Engineer: The target is TsaB, the type 1 dimerization subunit of the tRNA (adenosine(37)-N6)-threonylcarbamoyltransferase complex, from Verrucomicrobiota.

Target sequence: MGRSPFGSHSWPRKVALVRTQRRTHPRDRRGAAAMKTMAFELSSAQGSIALLENGAVLFERTFPNDRKHSGLFFENLRFSLQQFGAPEAIVVGLGPGSYAGVRIAIATAIGLRAAGRTTVVGLPSICALEVESSEHCVIGDARRQSFFFARVKDGRVIEGPDLHPASELEAKLRNLALPIYSTEPLPQFPQSIRAFSVARKLAERAREQAGEIDDTRSLEPIYLREPHITQPKTARMPAINK

Starting minibinder sequence: SKKKKEKEERRKEILKWYPIVLEILDEWFDEDEDDDDDDEEESEENEKELKEAKKKLLELFMDLLDSV

Here is the predicted structure of the unmutated complex.
Amino acid sequence: MGRSPFGSHSWPRKVALVRTQRRTHPRDRRGAAAMKTMAFELSSAQGSIALLENGAVLFERTFPNDRKHSGLFFENLRFSLQQFGAPEAIVVGLGPGSYAGVRIAIATAIGLRAAGRTTVVGLPSICALEVESSEHCVIGDARRQSFFFARVKDGRVIEGPDLHPASELEAKLRNLALPIYSTEPLPQFPQSIRAFSVARKLAERAREQAGEIDDTRSLEPIYLREPHITQPKTARMPAINK
Amino acid sequence: SKKKKEKEERRKEILKWYPIVLEILDEWFDEDEDDDDDDEEESEENEKELKEAKKKLLELFMDLLDSV
Repeated sequence: MGRSPFGSHSWPRKVALVRTQRRTHPRDRRGAAAMKTMAFELSSAQGSIALLENGAVLFERTFPNDRKHSGLFFENLRFSLQQFGAPEAIVVGLGPGSYAGVRIAIATAIGLRAAGRTTVVGLPSICALEVESSEHCVIGDARRQSFFFARVKDGRVIEGPDLHPASELEAKLRNLALPIYSTEPLPQFPQSIRAFSVARKLAERAREQAGEIDDTRSLEPIYLREPHITQPKTARMPAINK
Repeated sequence: SKKKKEKEERRKEILKWYPIVLEILDEWFDEDEDDDDDDEEESEENEKELKEAKKKLLELFMDLLDSV
């Protein structure tokens, strides 16, 4: 069981992202419901930031998300904050996927929470693929000759993510006969279609699922296996010194 | 005053998260140290890219501190 670098503790009480939904006229949503919601999605090679207000997109950017472009997230986030101010809520994609990307997104969201009374919630990145189908499979390389599998319906993960060897996954996919997506090319699964999760979809999922989100859940990356404890090969260099 | 204490607590929290993000960036760039192809040009490019990412992170961090 891994510890969160953010001082593992129980989640705060109920998140004020969206109030319990009531079936009323749209204008009856209070000022809290007219809030700005920002989302971060950094679990794969395409990073994304979005800012929505009442379901309308105010700001949306996609950018390469790898080490060579790791500053683009901060640059685009800074731009959004300068133009539109701090959001009232942040939705973070928890993966599975890039461990570094997801952790950067989580840590930055916590920093923004500290700066501006912003609430933070997490959702699985795989529920937010930018695709047309309402029900589909998401797969990816999980190393050690294994792949992850998840089934998503109406923006909810209804099965997985679980690990499978290639032959088992092939049989499973054939039996389901659903669209198959992955954020990466998979030579062993050429029938899969490359698609990325996007922050806009995360924000939309959070709005759709308001009142269902467990705000007591810790903000942790989704792990496909128990974390492997290894010592870093190099000591962390201080970035801010004396 | 109550407002002053709240600002101080927010600043302390911001000061806490910044080194965490720096550590994650360092770890991300360290993943290439296992590469047998340790050529000088790629190593210099990685150092330049890490510096640039840290610069952009620092700019964001300073904006956040100033916003409190």

Analyst: All the structures and outcomes here are computed predictions, untested by experiment.

Engineer: What does I14Q do in the binder's first helix?

Analyst: Predicted binding is greatly reduced. I14 rests against target A114 and A115, whereas the mutant cannot be placed with confidence. Those alanines offer only methyl side chains, which probably suit isoleucine better than a polar amide.

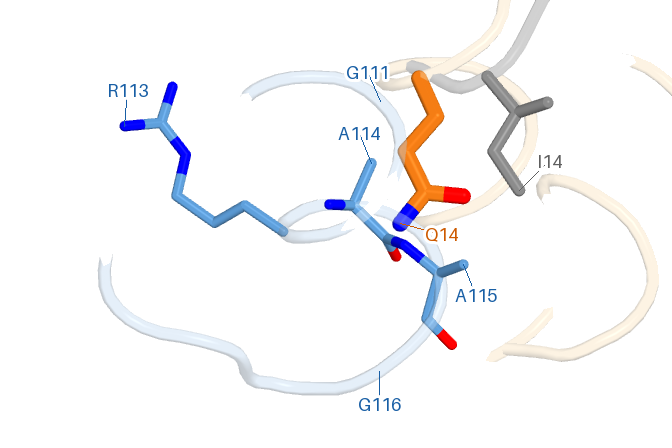
I14Q overlaid on the parent pose, with the old side chain gray, the new one orange and target residues, including A114 and A115, blue. Here and below, any dashes link polar atoms that lie close in one sampled model; only those that persist from model to model count as bonds in the text.

Engineer: And F29P, further along that helix?

Analyst: It is predicted to be very damaging. F29 lies against target R67, and with proline no reliable pose emerges. Proline removes the aromatic ring and a backbone hydrogen-bond donor, so lost packing and helix distortion are both plausible causes.

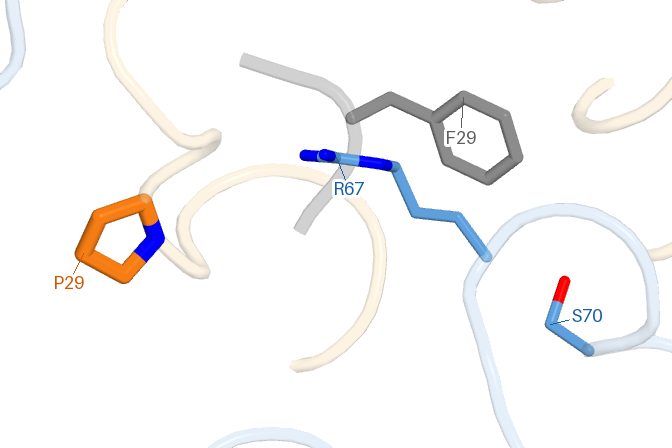
F29P overlaid on the parent pose, beside target R67 and S70.

Engineer: How does L60G fare in the second helix?

Analyst: Predicted binding is sharply reduced. L60 nestles against target F74, L77 and R78, while the mutant's placement is uncertain. Glycine presumably leaves that patch uncovered and may also loosen the helix.

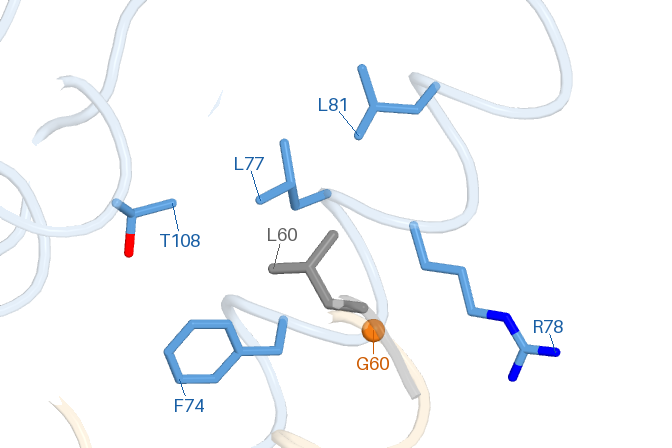
L60G with target F74, L77, R78, L81 and T108.

Engineer: What about L64E, one turn on?

Analyst: This edit is predicted to be severely damaging. L64 touches target L112 and A115, but glutamate keeps only L112. The pose shifts: binder W17 loses target T108 and binder L60 loses target F74, although binder L25 gains target I104. A charge seems poorly suited to this nonpolar patch.

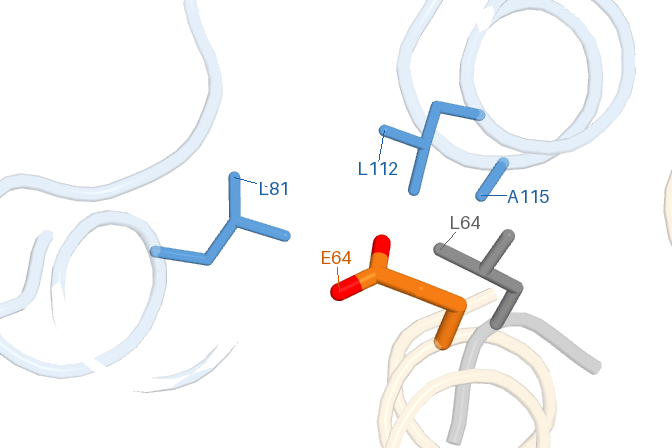
L64E with target L81, L112 and A115.

Engineer: What happens with W28Y in the first helix?

Analyst: Predicted binding is greatly improved, and this mutant becomes the parent sequence. W28 contacts target D66, R67, S70, A100 and I104, and its backbone hydrogen-bonds to R67. Tyrosine gives up S70 and I104, keeps the rest and adds a hydrogen bond to the R67 backbone. Elsewhere, the backbone of binder E59 gains a hydrogen bond to target R78, while binder L64 loses target L112. A smaller ring tipped with a hydroxyl may fit the target loop better.

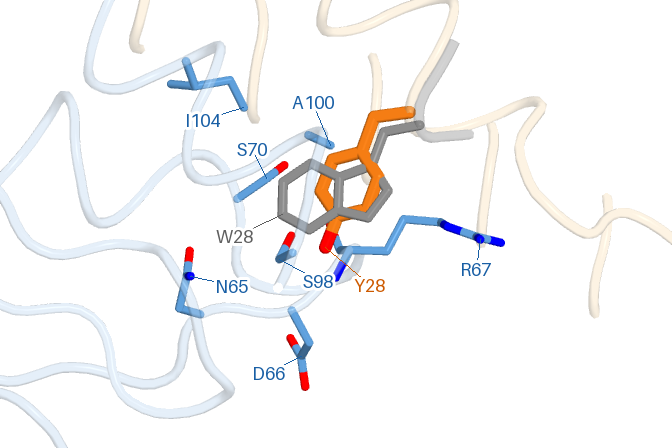
W28Y amid target D66, R67, S70, A100 and I104.

Engineer: With Y28 in place, what does W17Y do in the same helix?

Analyst: Predicted binding is reduced. W17 covers target A107, T108 and G111 and hydrogen-bonds to the A107 backbone, whereas tyrosine touches only I110. Binder V21 gains target A107 and binder L64 regains target L112, but these apparently cannot replace the broad indole ring.

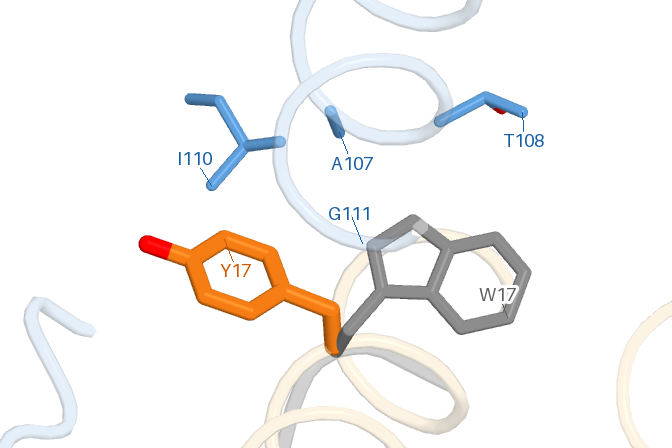
W17Y with target A107, T108, I110 and G111.

Engineer: How about D32E, late in the first helix?

Analyst: It is predicted to be highly damaging. D32 forms a salt bridge with target R67 in the starting design but has no stable contact in the parent sequence. The longer glutamate does lean on R67, so the contacts leave the loss unexplained.

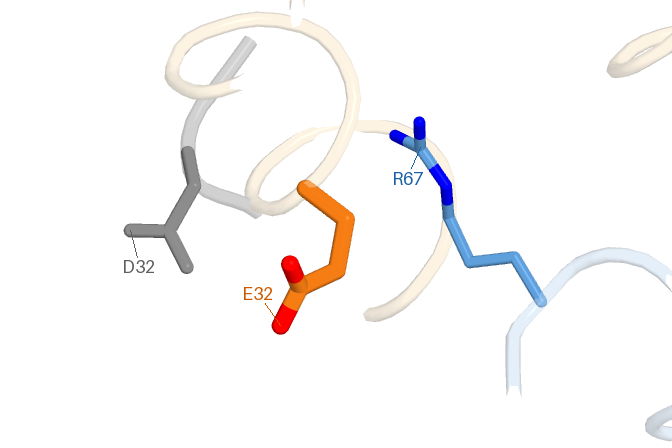
D32E beside target R67, with the parent overlaid on the mutant's pose.

Engineer: And R10F, early in that helix?

Analyst: Predicted binding is heavily reduced. R10 lies against target A114 and A115, and the mutant has no dependable pose. Arginine's flexible stem can cover alanines while its charged tip stays in water, an arrangement a rigid phenyl ring probably cannot copy.

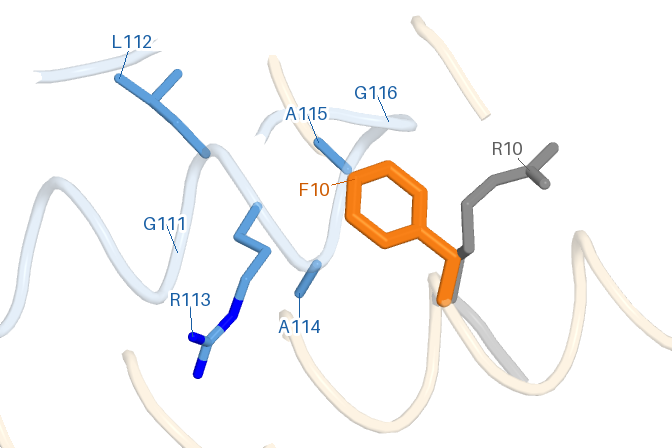
R10F overlaid on the parent pose, near target R113, A114 and A115.

Engineer: What comes of E31Q, also in the first helix?

Analyst: The edit is predicted to be very damaging. The backbone of E31 hydrogen-bonds to target R67, whereas glutamine only grazes that residue. Removing a negative charge near the arginine may weaken the attraction that holds this segment in position.

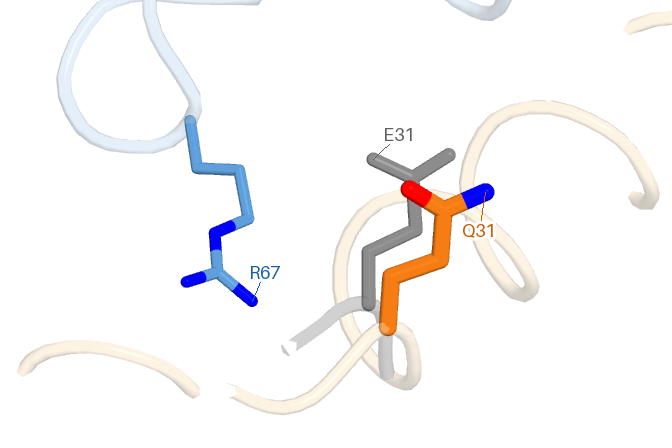
E31Q beside target R67, with the parent overlaid on the mutant's pose.

Engineer: What does E49Y do in the second helix?

Analyst: Predicted binding is greatly reduced. E49 touches target K68. Tyrosine instead hydrogen-bonds to target N65 and reaches R67, S70, A100 and I104, and the binder shifts. Its W17 trades target T108, G111 and the A107 hydrogen bond for I110 and A114, while its V21 gains target A107. The new contacts may come at the expense of the overall fit.

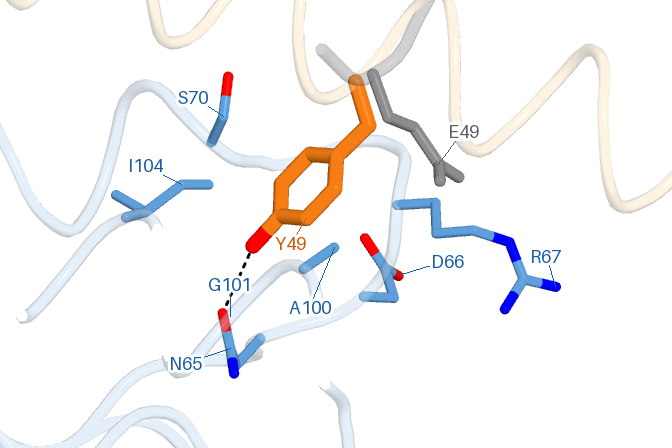
E49Y near target N65, R67, S70, A100 and I104, with the parent overlaid on the mutant's pose.

Engineer: And S67T, at the end of that helix?

Analyst: It is predicted to be strongly damaging. S67 just brushes target A115, while threonine settles against target F6, and binder E59 loses its backbone hydrogen bond to target R78. Threonine's branching can be awkward in a helix, but these changes hardly explain so large an effect.

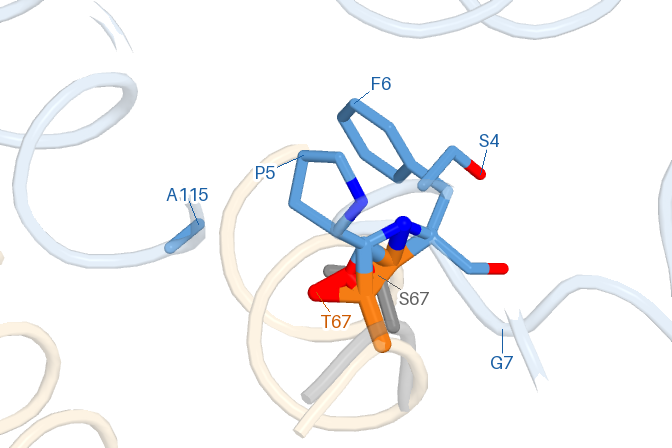
S67T near target F6 and A115, with the parent overlaid on the mutant's pose.

Engineer: How does D26N fare in the first helix?

Analyst: Here predicted binding is reduced. Neither side chain makes lasting contact with the target. Binder V21 and L64 gain target A107 and L112, respectively, so the contacts do not account for the decline.

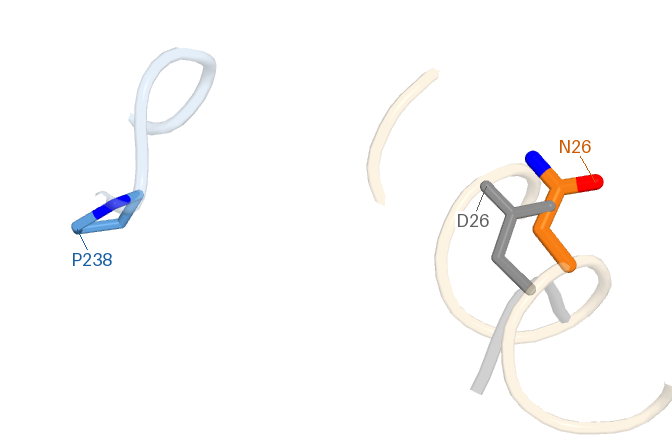
D26N with target P238.

Engineer: What about its neighbor, L25K?

Analyst: Predicted binding is steeply reduced. L25 meets the ring of target F74, and the lysine mutant cannot be reliably positioned. Burying a charged amine in place of leucine is probably costly there.

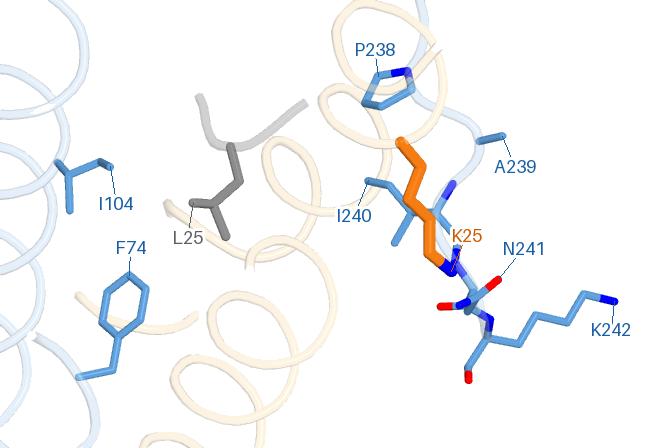
L25K overlaid on the parent pose, with target F74, I104 and P238 through K242.

Engineer: Back at binder position 14, what does I14A do?

Analyst: Alanine is predicted to be very damaging. It keeps target A115 but loses A114. Binder W17 loses target T108 and its hydrogen bond to A107, and binder E59 loses its bond to target R78, though binder L64 regains target L112. Together with I14Q, this suggests the position needs both bulk and nonpolar character.

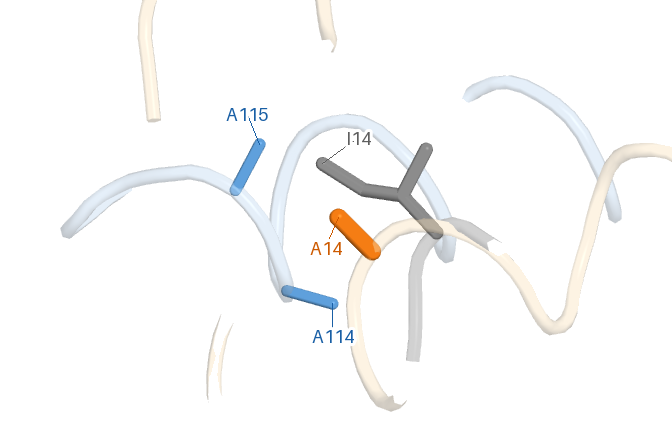
I14A beside target A114 and A115, with the parent overlaid on the mutant's pose.

Engineer: And K56A, in the second helix?

Analyst: Predicted binding is reduced. Like lysine, alanine touches target G71, F74 and E75, but the salt bridge to E75 disappears. That lost charge pair is the likely cost, even with binder L64 regaining target L112.

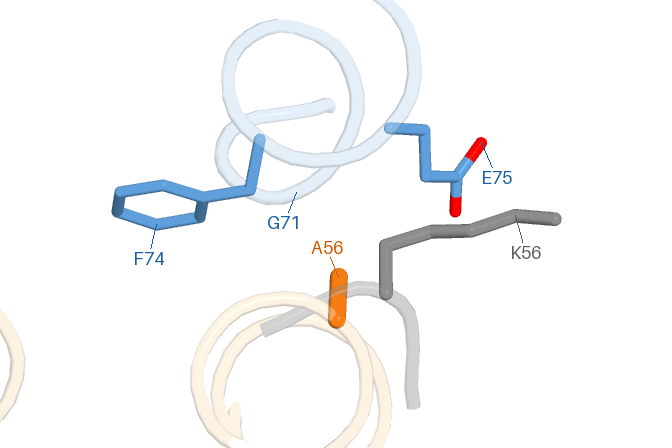
K56A with target G71, F74 and E75.

Engineer: What happens with Y28D in the first helix?

Analyst: It is predicted to be severely damaging. Y28 fits against target D66, R67 and A100 and hydrogen-bonds with R67, while aspartate yields no trustworthy pose. It is probably too short to fill the site, and target D66 may repel it.

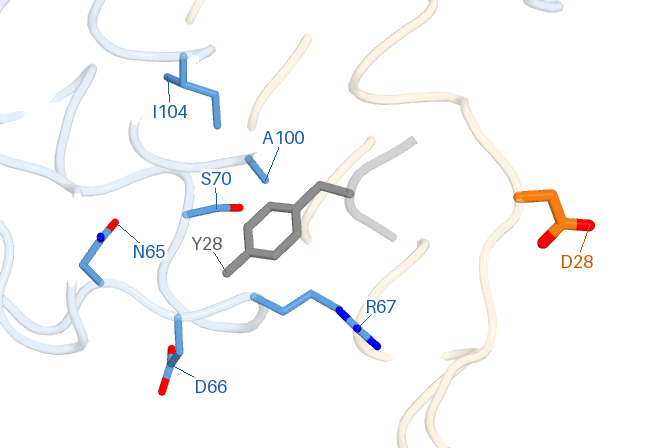
Y28D overlaid on the parent pose, near target D66, R67 and A100.

Engineer: And Y28H at the same position?

Analyst: Predicted binding is greatly reduced again. Histidine still touches target R67 and A100 but loses D66 and the hydrogen bonds with R67, while binder L64 regains target L112. Since tryptophan, aspartate and histidine all trail tyrosine, the site seems to favor a ring whose hydroxyl reaches the loop backbone.

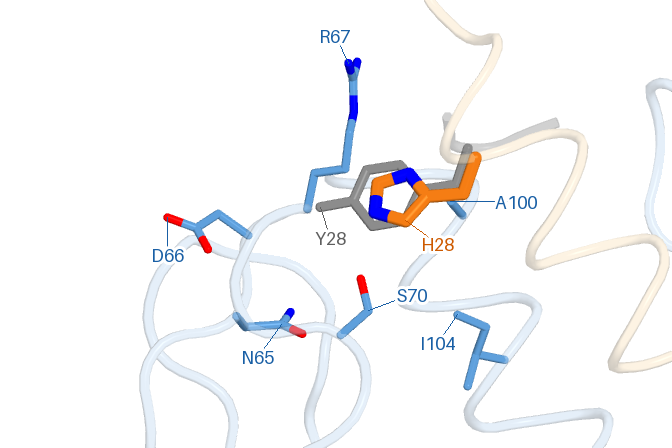
Y28H with target D66, R67, S70 and A100.

Engineer: What does P19V do in the middle of the first helix?

Analyst: It is predicted to be advantageous, and the edit is kept. Neither residue holds a steady contact with the target, but others adjust. Binder W17 gains target I110 while losing T108 and the A107 hydrogen bond, binder V21 gains target A107, and binder F61 gains target G111. Removing proline may let the helix form more regularly and reseat its binding face.

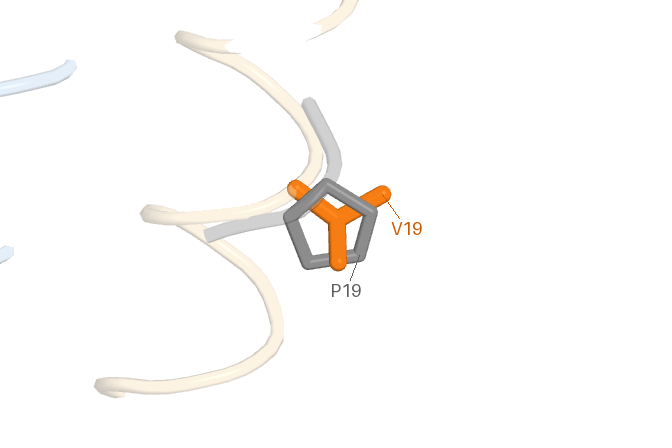
P19V with the parent overlaid on the mutant's pose and no target residue close enough to draw.

Engineer: Which design comes out best overall?

Analyst: The one carrying W28Y and P19V. Its predicted binding is greatly improved over the start, and its interface is modelled with confidence.

Final sequence: SKKKKEKEERRKEILKWYVIVLEILDEYFDEDEDDDDDDEEESEENEKELKEAKKKLLELFMDLLDSV

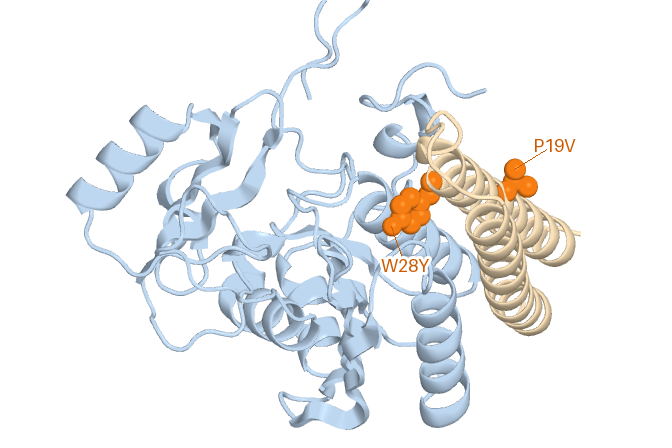
The final complex, with the target pale blue, the binder pale orange and the changed side chains, V19 and Y28, as orange spheres.

Engineer: What does this target want from a binder?

Analyst: The predictions favor a nonpolar face spread over both binder helices. It uses bulky aliphatic side chains: I14 against target A114 and A115, L25 and L60 around target F74, and L64 against target L112 and A115. Tryptophan is preferred to tyrosine at binder position 17, over target A107 and G111. At position 28 the preference reverses, with tyrosine hydrogen-bonding to the backbone of target R67.

Around that face, they favor binder K56 paired with target E75, and valine over proline at binder position 19. The final model also has salt bridges from binder D32 to target R67 and from binder E59 and D63 to target R78, although no edit probes E59 or D63.

They argue against shrinking the binder's nonpolar anchors or making them polar, putting proline at 29, or putting phenylalanine at 10 or tyrosine at 49. Even conservative edits at binder D26, E31, D32 and S67 are predicted to be damaging, so neither chemical similarity nor an added contact is enough to expect a gain.